# Fitting an antibody to a dodecin domain

The surface this antibody Fv covers on its target, a dodecin domain-containing protein, is a stretch of beta strands with a helix alongside, where hydrophobic side chains lie among charged ones.

Target: MSVLKVIEVLANSDKSWEDAAQTAVEQASKSVKNIRSVYINEQSATVKDGKMDNYRVNVKITFEVK

Starting design: VH: QVQLVQSGAEVKKPGASVKVSCKASGYTDIFSNINWMRQAPGQGLEWMGWISPINGGATYADKFQGRVTFTLDTSISTAYMELSRLRSDDTAVYYCARIDDSDDTGTFALDIWGQGTLVTVSS VL: DVVMTQSPLSLPVTLGQPASISCRSSQSLLDPMGNNRLHWYLQKPGQSPQLLIYLASNRASGVPDRFSGSGSGTDFTLKISRVEAEDVGVYYCMQSLKTLRTFGQGTKLEIK

Structure prediction before any mutation:
């Protein structure tokens, strides 16, 4: 039987919130295996000169531990 | 069981910096976030922020932004909180805390706390 | 930021009697999965805080069943059915819905 665990990770991207979430998953995969899902808990962006500049996410990543 | 052991009490002058350590002992995972709180004498708990061991990403409560830095040394299972430009109203007990390794529901309730570190700032 | 407001701030109770502590949040703590991300802690004199109740109503391991939590959305209650001497201390609610966590002001429970 496997056990599901959840971690909370912050990540950012110059491109998009989707890319920031992908970055979080990639960084987490260096430390944990069997990532099953990612849930975007919060999204925000910095603004510079009237344009969104850096996209930020708080994500919850679920993985299996056996 | 998992324990968080913090560094000893410190006495500082206004304008100095302090760095408090928080070392995990026992069996612990390396991917759970470390939260930092403080409690001024006779006052309530105040959340300062957290740091992720996954990528070193940290968030800080607005009040502390620009004065506090969280760091990790995963090789010795130790988190650090550094607070700069100390003022007398920074006198408090500082706590680290994290979730238990058995949290499989993503509650992020803080159930493992360090013993606290008294930092006294006096002129 | 989510503001957490506790009442009362001071709660003198006769040993063996019930106690009730309220916590209100400035916005709903209900997450999309249906969980209220509200937790209760007890800080006994001279000790670090300890978790009592997580997700509004679940007792942490080792917590006696005289402690119960209830509520949803913005209004939450911690109840002690029969106060014992070991229950003395300061009770805090805390929300973990937002990245920026916040605590209530605390409720000091004393035996009168």
């Amino acid at each position: 039987m496997s056990v599901l665990k959840v971690i909370e990770v912050l990540a950012n991207s110059d491109k998009s919130w989707e890319d920031a979430a992908q970055t979080a998953v990639e960084q987490a995969s260096k430390s944990v295996k069997n990532i099953r899902s990612v849930y975007i808990n919060e999204q925000s962006a910095t603004v510079k000169d009237g344009k969104m500049d850096n996209y930020r996410v708080n994500v919850k990543i679920t993985f299996e531990v056996k | 069981q998992v324990q968080l052991v913090q560094s000893g009490a410190e006495v500082k002058k206004p304008g100095a910096s302090v760095k408090v350590s928080c070392k995990a002992s026992g069996y612990t995972d390396i991917f759970s976030n470390i939260n930092w709180m403080r409690q001024a004498p006779g006052q309530g708990l105040e959340w300062m922020g957290w740091i992720s061991p996954i990528n070193g990403g940290a968030t800080y409560a607005d009040k502390f932004q620009g004065r506090v830095t969280f760091t990790l040394d995963t090789s010795i299972s130790t988190a650090y909180m550094e607070l700069s430009r100390l003022r007398s109203d920074d006198t408090a007990v500082y706590y680290c805390a994290r979730i238990d390794d058995s949290d499989d529901t993503g509650t992020f309730a803080l159930d493992i706390w360090g013993q606290g570190t008294l930092v006294t700032v006096s002129s | 930021d989510v503001v957490m407001t506790q009442s009362p701030l001071s709660l003198p109770v006769t040993l063996g009697q019930p106690a009730s502590i309220s916590c209100r949040s400035s916005q709903s703590l209900l997450d999309p999965m249906g969980n209220n991300r509200l937790h209760w802690y007890l800080q006994k004199p001279g000790q670090s805080p300890q978790l009592l109740i997580y997700l509004a109503s679940n007792r942490a391991s080792g917590v006696p069943d005289r402690f119960s939590g209830s509520g949803s959305g913005t209004d939450f209650t911690l109840k002690i059915s029969r106060v014992e001497a070991e229950d003395v201390g300061v009770y805090y609610c805390m929300q973990s819905l937002k990245t920026l966590r916040t605590f209530g002001q605390g409720t000091k429970l004393e035996i009168k």

All structures and binding effects here are computed, not measured. Numbering runs sequentially along each chain. Antibody residues are marked heavy or light, and all others belong to the target. Each round mutates the best design so far, called the reference, and is judged against it.

## Heavy S52Q + I54F + D103E

In CDR-H2, heavy Ser52 grazes Glu8 and Val9, while heavy Ile54 nestles against Ile7, Val9, Gln27 and Ala28. Heavy Asp103 in CDR-H3 skims Lys5. Do these mutations mature affinity?

No, predicted affinity erodes. Heavy Phe54 trades Gln27 for Ser31, and heavy Glu103 reaches Leu4, Val6 and Thr62. Heavy Gln52 hydrogen-bonds to the Leu10 backbone as heavy Asn55 lets go, so it may merely displace a useful bond.

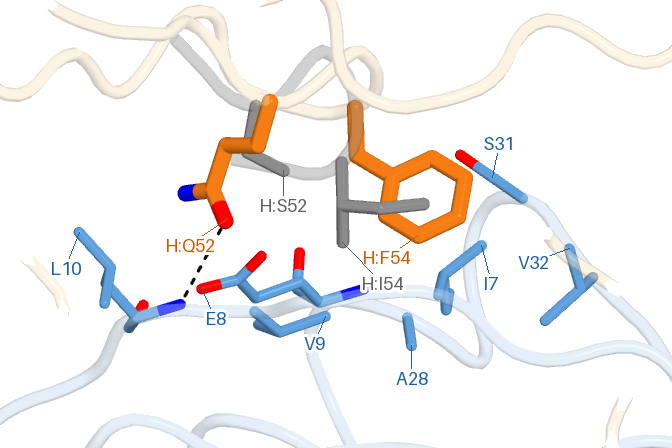
Heavy S52Q + I54F near Val9, Leu10 and Ser31, with old side chains gray, new ones orange and target residues blue. In every panel, a dashed line is a polar contact in that particular model; the text goes by what most predictions agree on, which may be fewer bonds.

## Heavy N33T + I54F + light R37F

Heavy Asn33 in CDR-H1 hydrogen-bonds to the Glu8 backbone, heavy Ile54 spans strand and helix, and light Arg37 in CDR-L1 sits near the like-charged Lys60. Does replacing them raise binding?

It doesn't; modelled binding falls. Heavy Thr33 loses the bond, heavy Phe54 shifts toward Ser31 and Val32, and light Phe37 hardly meets Lys60. The disruption probably outweighs any relief from repulsion.

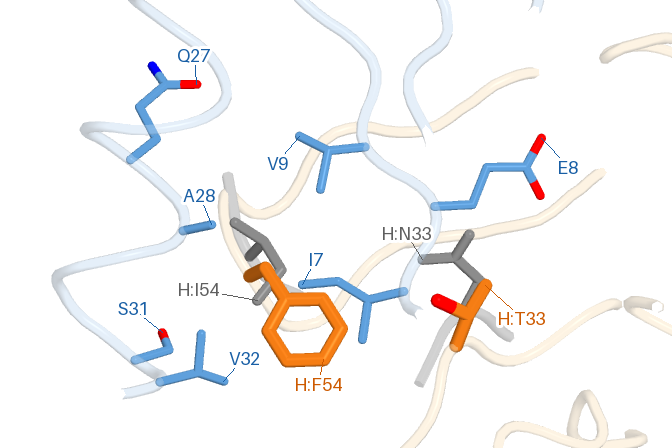
Heavy N33T + I54F beside Ile7, Glu8, Ser31 and Val32.

## Heavy N55F

Heavy Asn55 hydrogen-bonds to Gln27 and the Leu10 backbone. In your view, does phenylalanine stick better here?

No, predicted binding worsens. The ring lies against Leu10, Ala11, Asn12, Thr23 and Gln27, but wider contact apparently cannot replace the amide's hydrogen bonds.

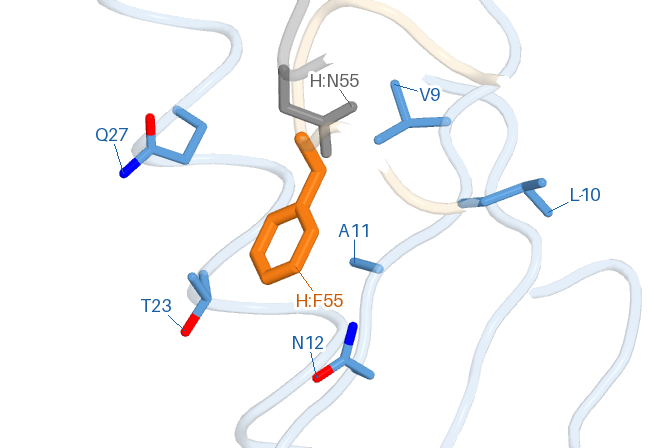
Heavy N55F among Leu10, Asn12, Thr23 and Gln27.

## Heavy F31T + G57A + A58S

Heavy Phe31 in CDR-H1 covers hydrophobic Ile7, Val32 and Phe63, while heavy Gly57 and heavy Ala58 brush Leu10. Does affinity survive these mutations?

Yes, computed affinity is about the same, and the reference stays. Heavy Thr31 keeps only Val32, heavy Ala57 settles onto Leu10, and heavy Ser58 remains peripheral. Loss and gain may cancel.

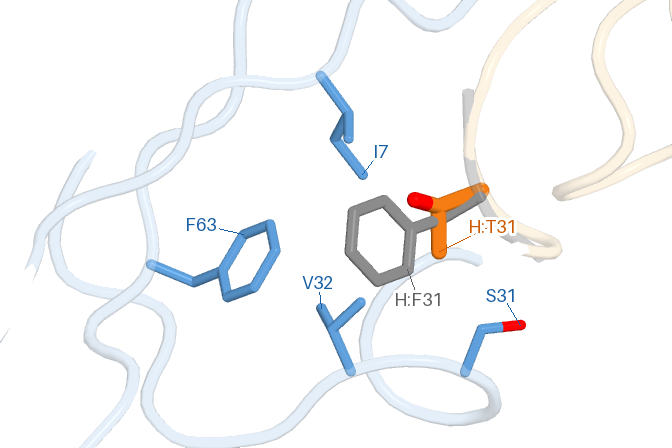
Heavy F31T facing Ile7, Val32 and Phe63.

## Heavy N33P + D104G + light R101H

Heavy Asn33 holds the backbone of Glu8, whose carboxylate forms a salt bridge with light Arg101 in CDR-L3. Heavy Asp104 rests on Val3. Is this an affinity-maturing set?

No, predicted affinity drops steeply, and the antibody cannot be placed reliably. Removing both grips on Glu8 is a plausible cause, though the mutations are not tested separately.

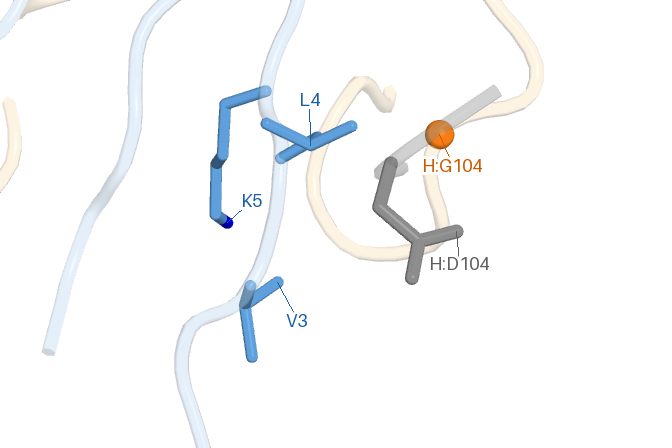
Heavy D104G, overlaid on the reference pose, near Val3, Leu4 and Lys5.

## Heavy F31Y

Heavy Phe31 lies on Ile7, Val32 and Phe63. Does adding a hydroxyl raise binding?

It does in the prediction, and this design becomes the reference. Tyrosine touches the same residues, so the contacts leave the gain unexplained.

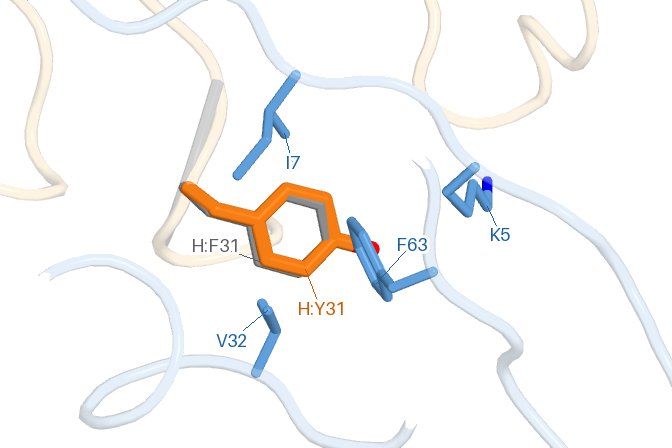
Heavy F31Y with Lys5, Ile7, Val32 and Phe63.

## Heavy G106D

Heavy Gly106 in CDR-H3 scarcely reaches Val6. Would you expect aspartate to make the antibody stick better?

Modelled binding stays roughly level, so the mutation is left behind. Heavy Asp106 leans on Val6, but a charged group probably gains little from a hydrophobic partner.

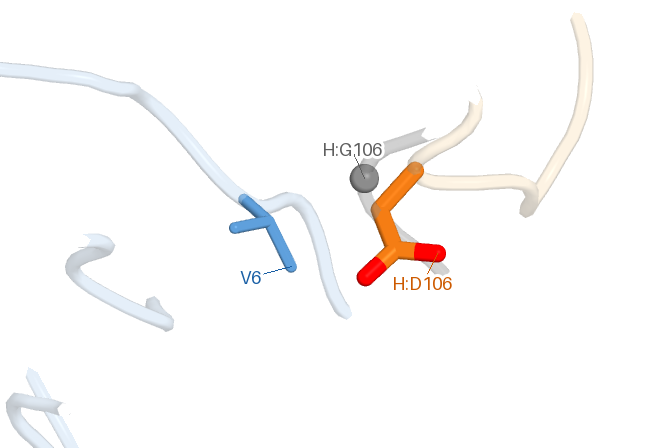
Heavy G106D next to Val6.

## Heavy D103E + light T99R + R101N

Heavy Asp103 skims Lys5, light Thr99 hydrogen-bonds to Glu42 and Asn58, and light Arg101 pairs with Glu8. Does this round mature affinity?

No, computed affinity erodes badly, leaving no trustworthy binding geometry. The likely cost is the polar network of CDR-L3, which an arginine at a different position apparently fails to rescue.

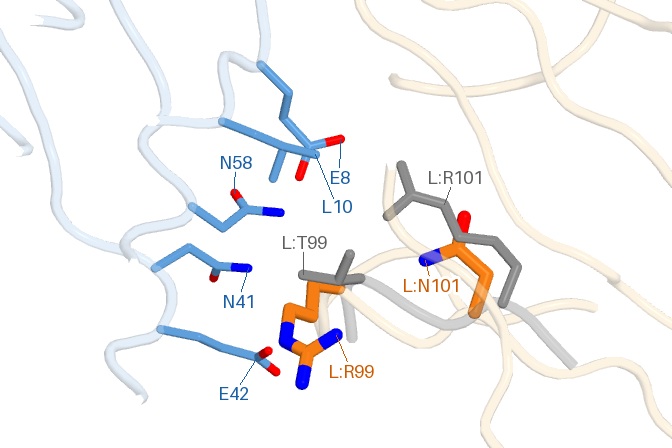
Light T99R + R101N with Glu8, Glu42 and Asn58.

## Heavy D101T + light L97F

Heavy Asp101 and light Leu97 hydrogen-bond through their backbones to Lys5 and Asn41, respectively. Does replacing them leave affinity intact?

Yes, predicted affinity holds, and the reference is unchanged. Both bonds disappear, perhaps offset as heavy Tyr31 meets Lys5 and heavy Asp104 meets Leu4.

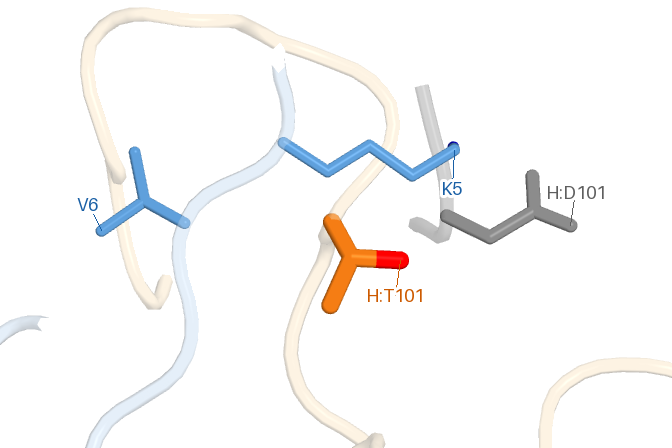
Heavy D101T beside Lys5 and Val6.

## Heavy Y31I + T59R + light T99V

Heavy Tyr31 covers its hydrophobic patch, heavy Thr59 touches Leu10, and light Thr99 bonds to Glu42 and Asn58. Would these count as maturing mutations?

No, modelled affinity declines. Heavy Ile31 keeps the same partners, but heavy Arg59 approaches the positive Arg56, and light Val99 retains only its backbone hydrogen bond. Repulsion, the missing threonine hydroxyl and the loss of tyrosine could each contribute.

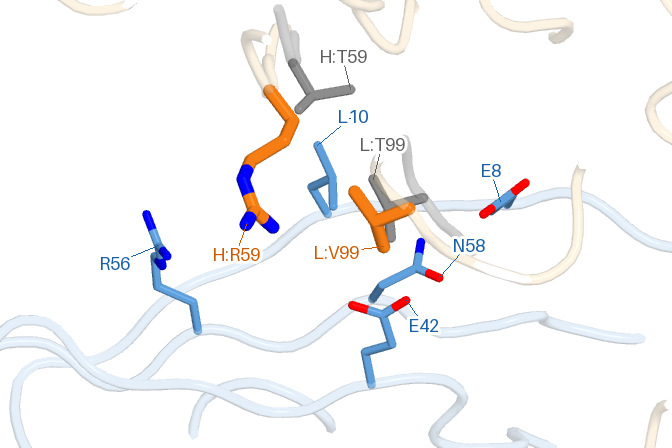
Heavy T59R + light T99V near Leu10, Glu42, Arg56 and Asn58.

## Heavy F108T + light R101L

Heavy Phe108 in CDR-H3 lies across Val6, Ile7, Glu8 and Lys60, while light Arg101 balances the charge of Glu8. Do smaller side chains raise binding?

They don't; predicted binding is far lower. Neither replacement keeps a consistent hold on the target, and heavy Thr59 and heavy Asp101 lose contacts too. The original pair may anchor the surrounding loops.

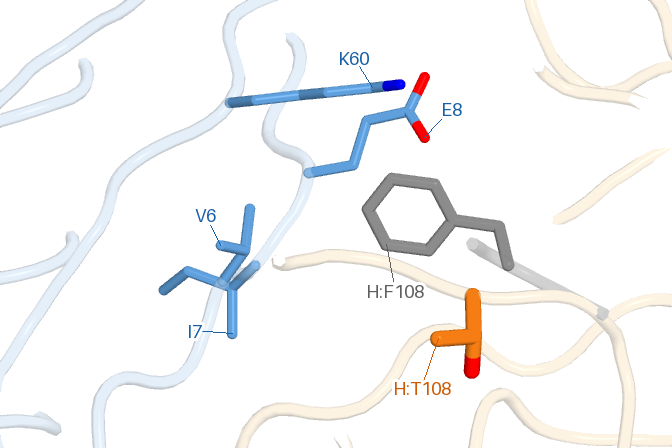
Heavy F108T with Val6, Ile7, Glu8 and Lys60.

## Heavy F108Y

Heavy Phe108 presses its ring against Val6, Ile7, Glu8 and Lys60. Do you think a hydroxyl helps it stick?

No, computed binding worsens. Heavy Tyr108 keeps Glu8 and hydrogen-bonds to Asn41, but leaves its other partners. Satisfying the hydroxyl seems to draw the ring off its nonpolar seat.

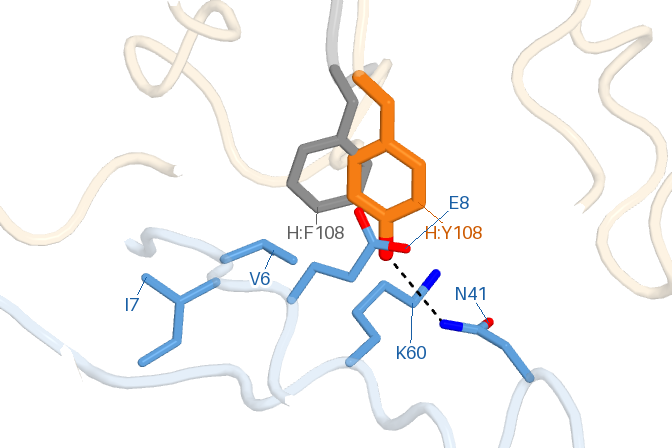
Heavy F108Y among Val6, Ile7, Glu8 and Asn41.

## Heavy T105V + light R37L

Heavy Thr105 grazes Val6, and light Arg37 holds a positive charge near Lys60. Is affinity unchanged when both turn nonpolar?

No, predicted affinity actually increases, and both mutations enter the reference. The new side chains make only glancing contact, while heavy Asp101 gains a salt bridge to Lys5. Better electrostatics may explain the gain, though neither mutation can be credited alone.

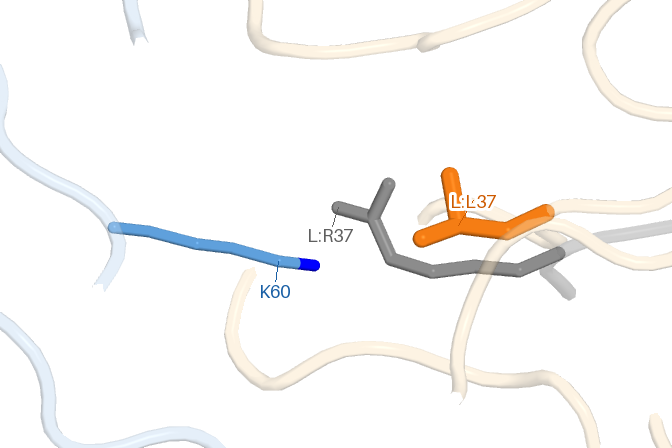
Light R37L opposite Lys60.

## Heavy I30E + light P32R + L37M

Heavy Ile30 rests on Ser31, light Pro32 rests on Tyr39, and light Leu37 brushes Lys60. Does this combination mature affinity?

Yes, modelled affinity improves, making this the reference. Light Arg32 lies along Tyr39 and Lys60 despite the like charge, while heavy Phe108 leaves Lys60. Heavy Glu30 and light Met37 hardly engage the target. These contacts offer no clear explanation.

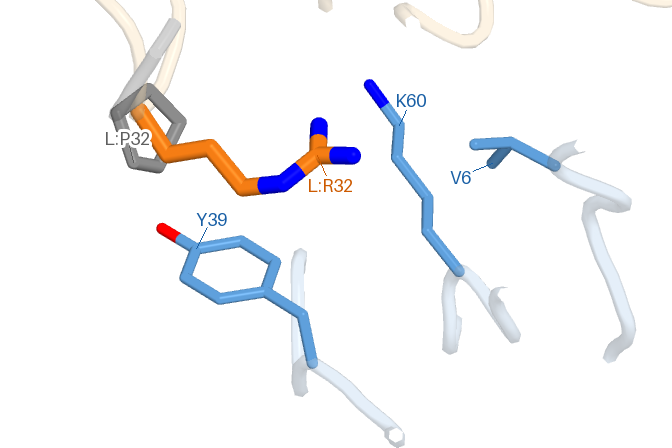
Light P32R beside Val6, Tyr39 and Lys60.

## Heavy I54V + T59Q + F108L

Heavy Ile54 spans Ile7, Val9 and the helix, heavy Thr59 meets Leu10, and heavy Phe108 covers Val6 through Glu8. Do these mutations raise binding?

They don't; they lower it in the prediction. Heavy Val54 loses Ile7, heavy Gln59 only skims Leu10, and heavy Leu108 finds no lasting partner. The hydrophobic fit appears to depend on size and shape.

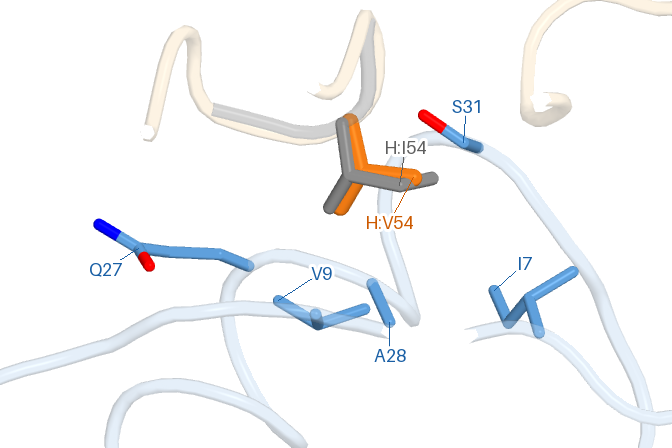
Heavy I54V with Ile7, Val9, Gln27 and Ala28.

## Heavy Y31F + D103S + V105S

Heavy Tyr31 covers Ile7, Val32 and Phe63. Heavy Asp103 now bonds backbone to backbone with Val6, which heavy Val105 grazes. Would you expect this variant to stick better?

Computed binding is worse. Heavy Phe31 keeps its partners and heavy Ser105 bonds to the Leu4 and Val6 backbones, but heavy Ser102 and heavy Ser103 make no bonds to Val6, and the Lys5 salt bridge goes. Both this rearrangement and undoing the tyrosine gain probably matter.

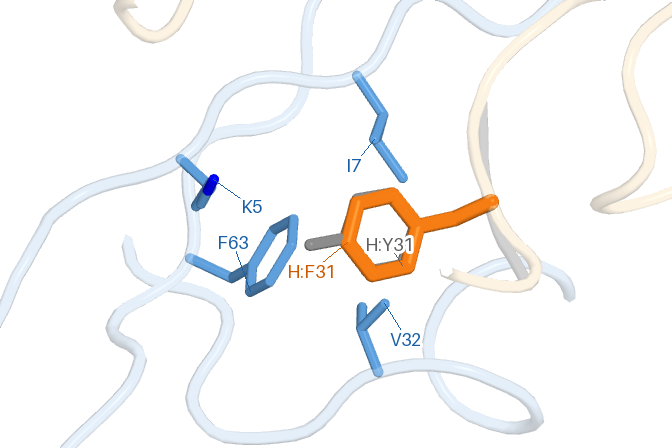
Heavy Y31F against Ile7, Val32 and Phe63.

## Heavy D103E

Heavy Asp103 pairs its backbone with that of Val6. Does one extra methylene leave affinity intact?

No, predicted affinity drops. Heavy Glu103 disengages, heavy Ser102 loses Lys5 and Val6, and heavy Asp101 swaps its salt bridge for a backbone hydrogen bond. Since charge is conserved, the shorter side chain likely supports the loop's shape.

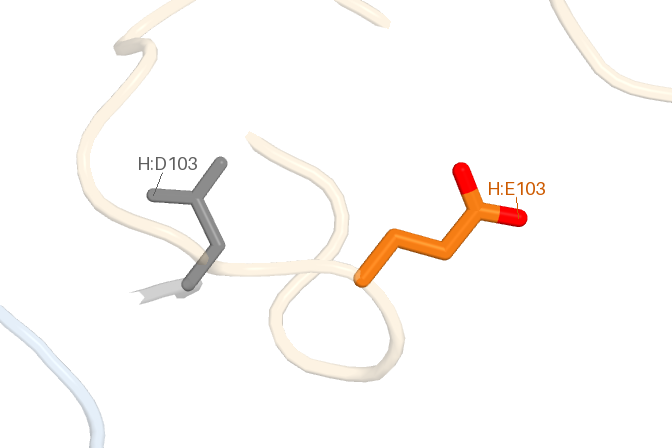
Heavy D103E, with the reference overlaid on the variant's pose.

## What this target wants

The best design carries heavy I30E + F31Y + T105V and light P32R + R37M. It is predicted to bind far better than the start, with a confidently modelled interface.

Final design: VH: QVQLVQSGAEVKKPGASVKVSCKASGYTDEYSNINWMRQAPGQGLEWMGWISPINGGATYADKFQGRVTFTLDTSISTAYMELSRLRSDDTAVYYCARIDDSDDVGTFALDIWGQGTLVTVSS VL: DVVMTQSPLSLPVTLGQPASISCRSSQSLLDRMGNNMLHWYLQKPGQSPQLLIYLASNRASGVPDRFSGSGSGTDFTLKISRVEAEDVGVYYCMQSLKTLRTFGQGTKLEIK

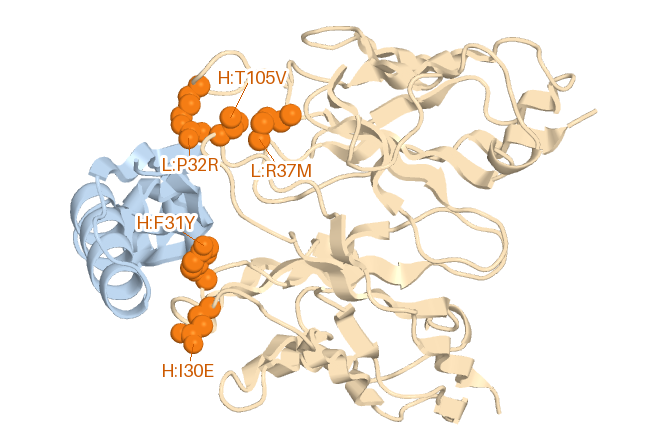
The final complex, with the target pale blue, the antibody pale orange and mutated side chains as orange spheres.

The predictions favor closely fitted side chains over the strand from Val6 to Leu10 and the neighboring helix: heavy Tyr31, heavy Ile54 and heavy Phe108, supported by heavy Thr59 and the untested heavy Trp50. The aromatic sites differ, since a hydroxyl helps at heavy position 31 and hurts at heavy position 108.

They also favor specific polar partners: heavy Asn33 and light Arg101 for Glu8, heavy Asn55 for Gln27 and the Leu10 backbone, and light Thr99 for Glu42 and Asn58. Short polar residues at heavy positions 101 to 103 follow Lys5 and Val6. An uncharged residue at light position 37 and arginine at light position 32 accompany gains, though only in combinations.

The predictions argue against trading hydrogen bonds for bulk, lengthening heavy Asp103 or, less certainly, placing positive charge near Arg56. Every steep loss includes replacing light Arg101, always alongside other mutations, so its salt bridge to Glu8 looks especially worth keeping.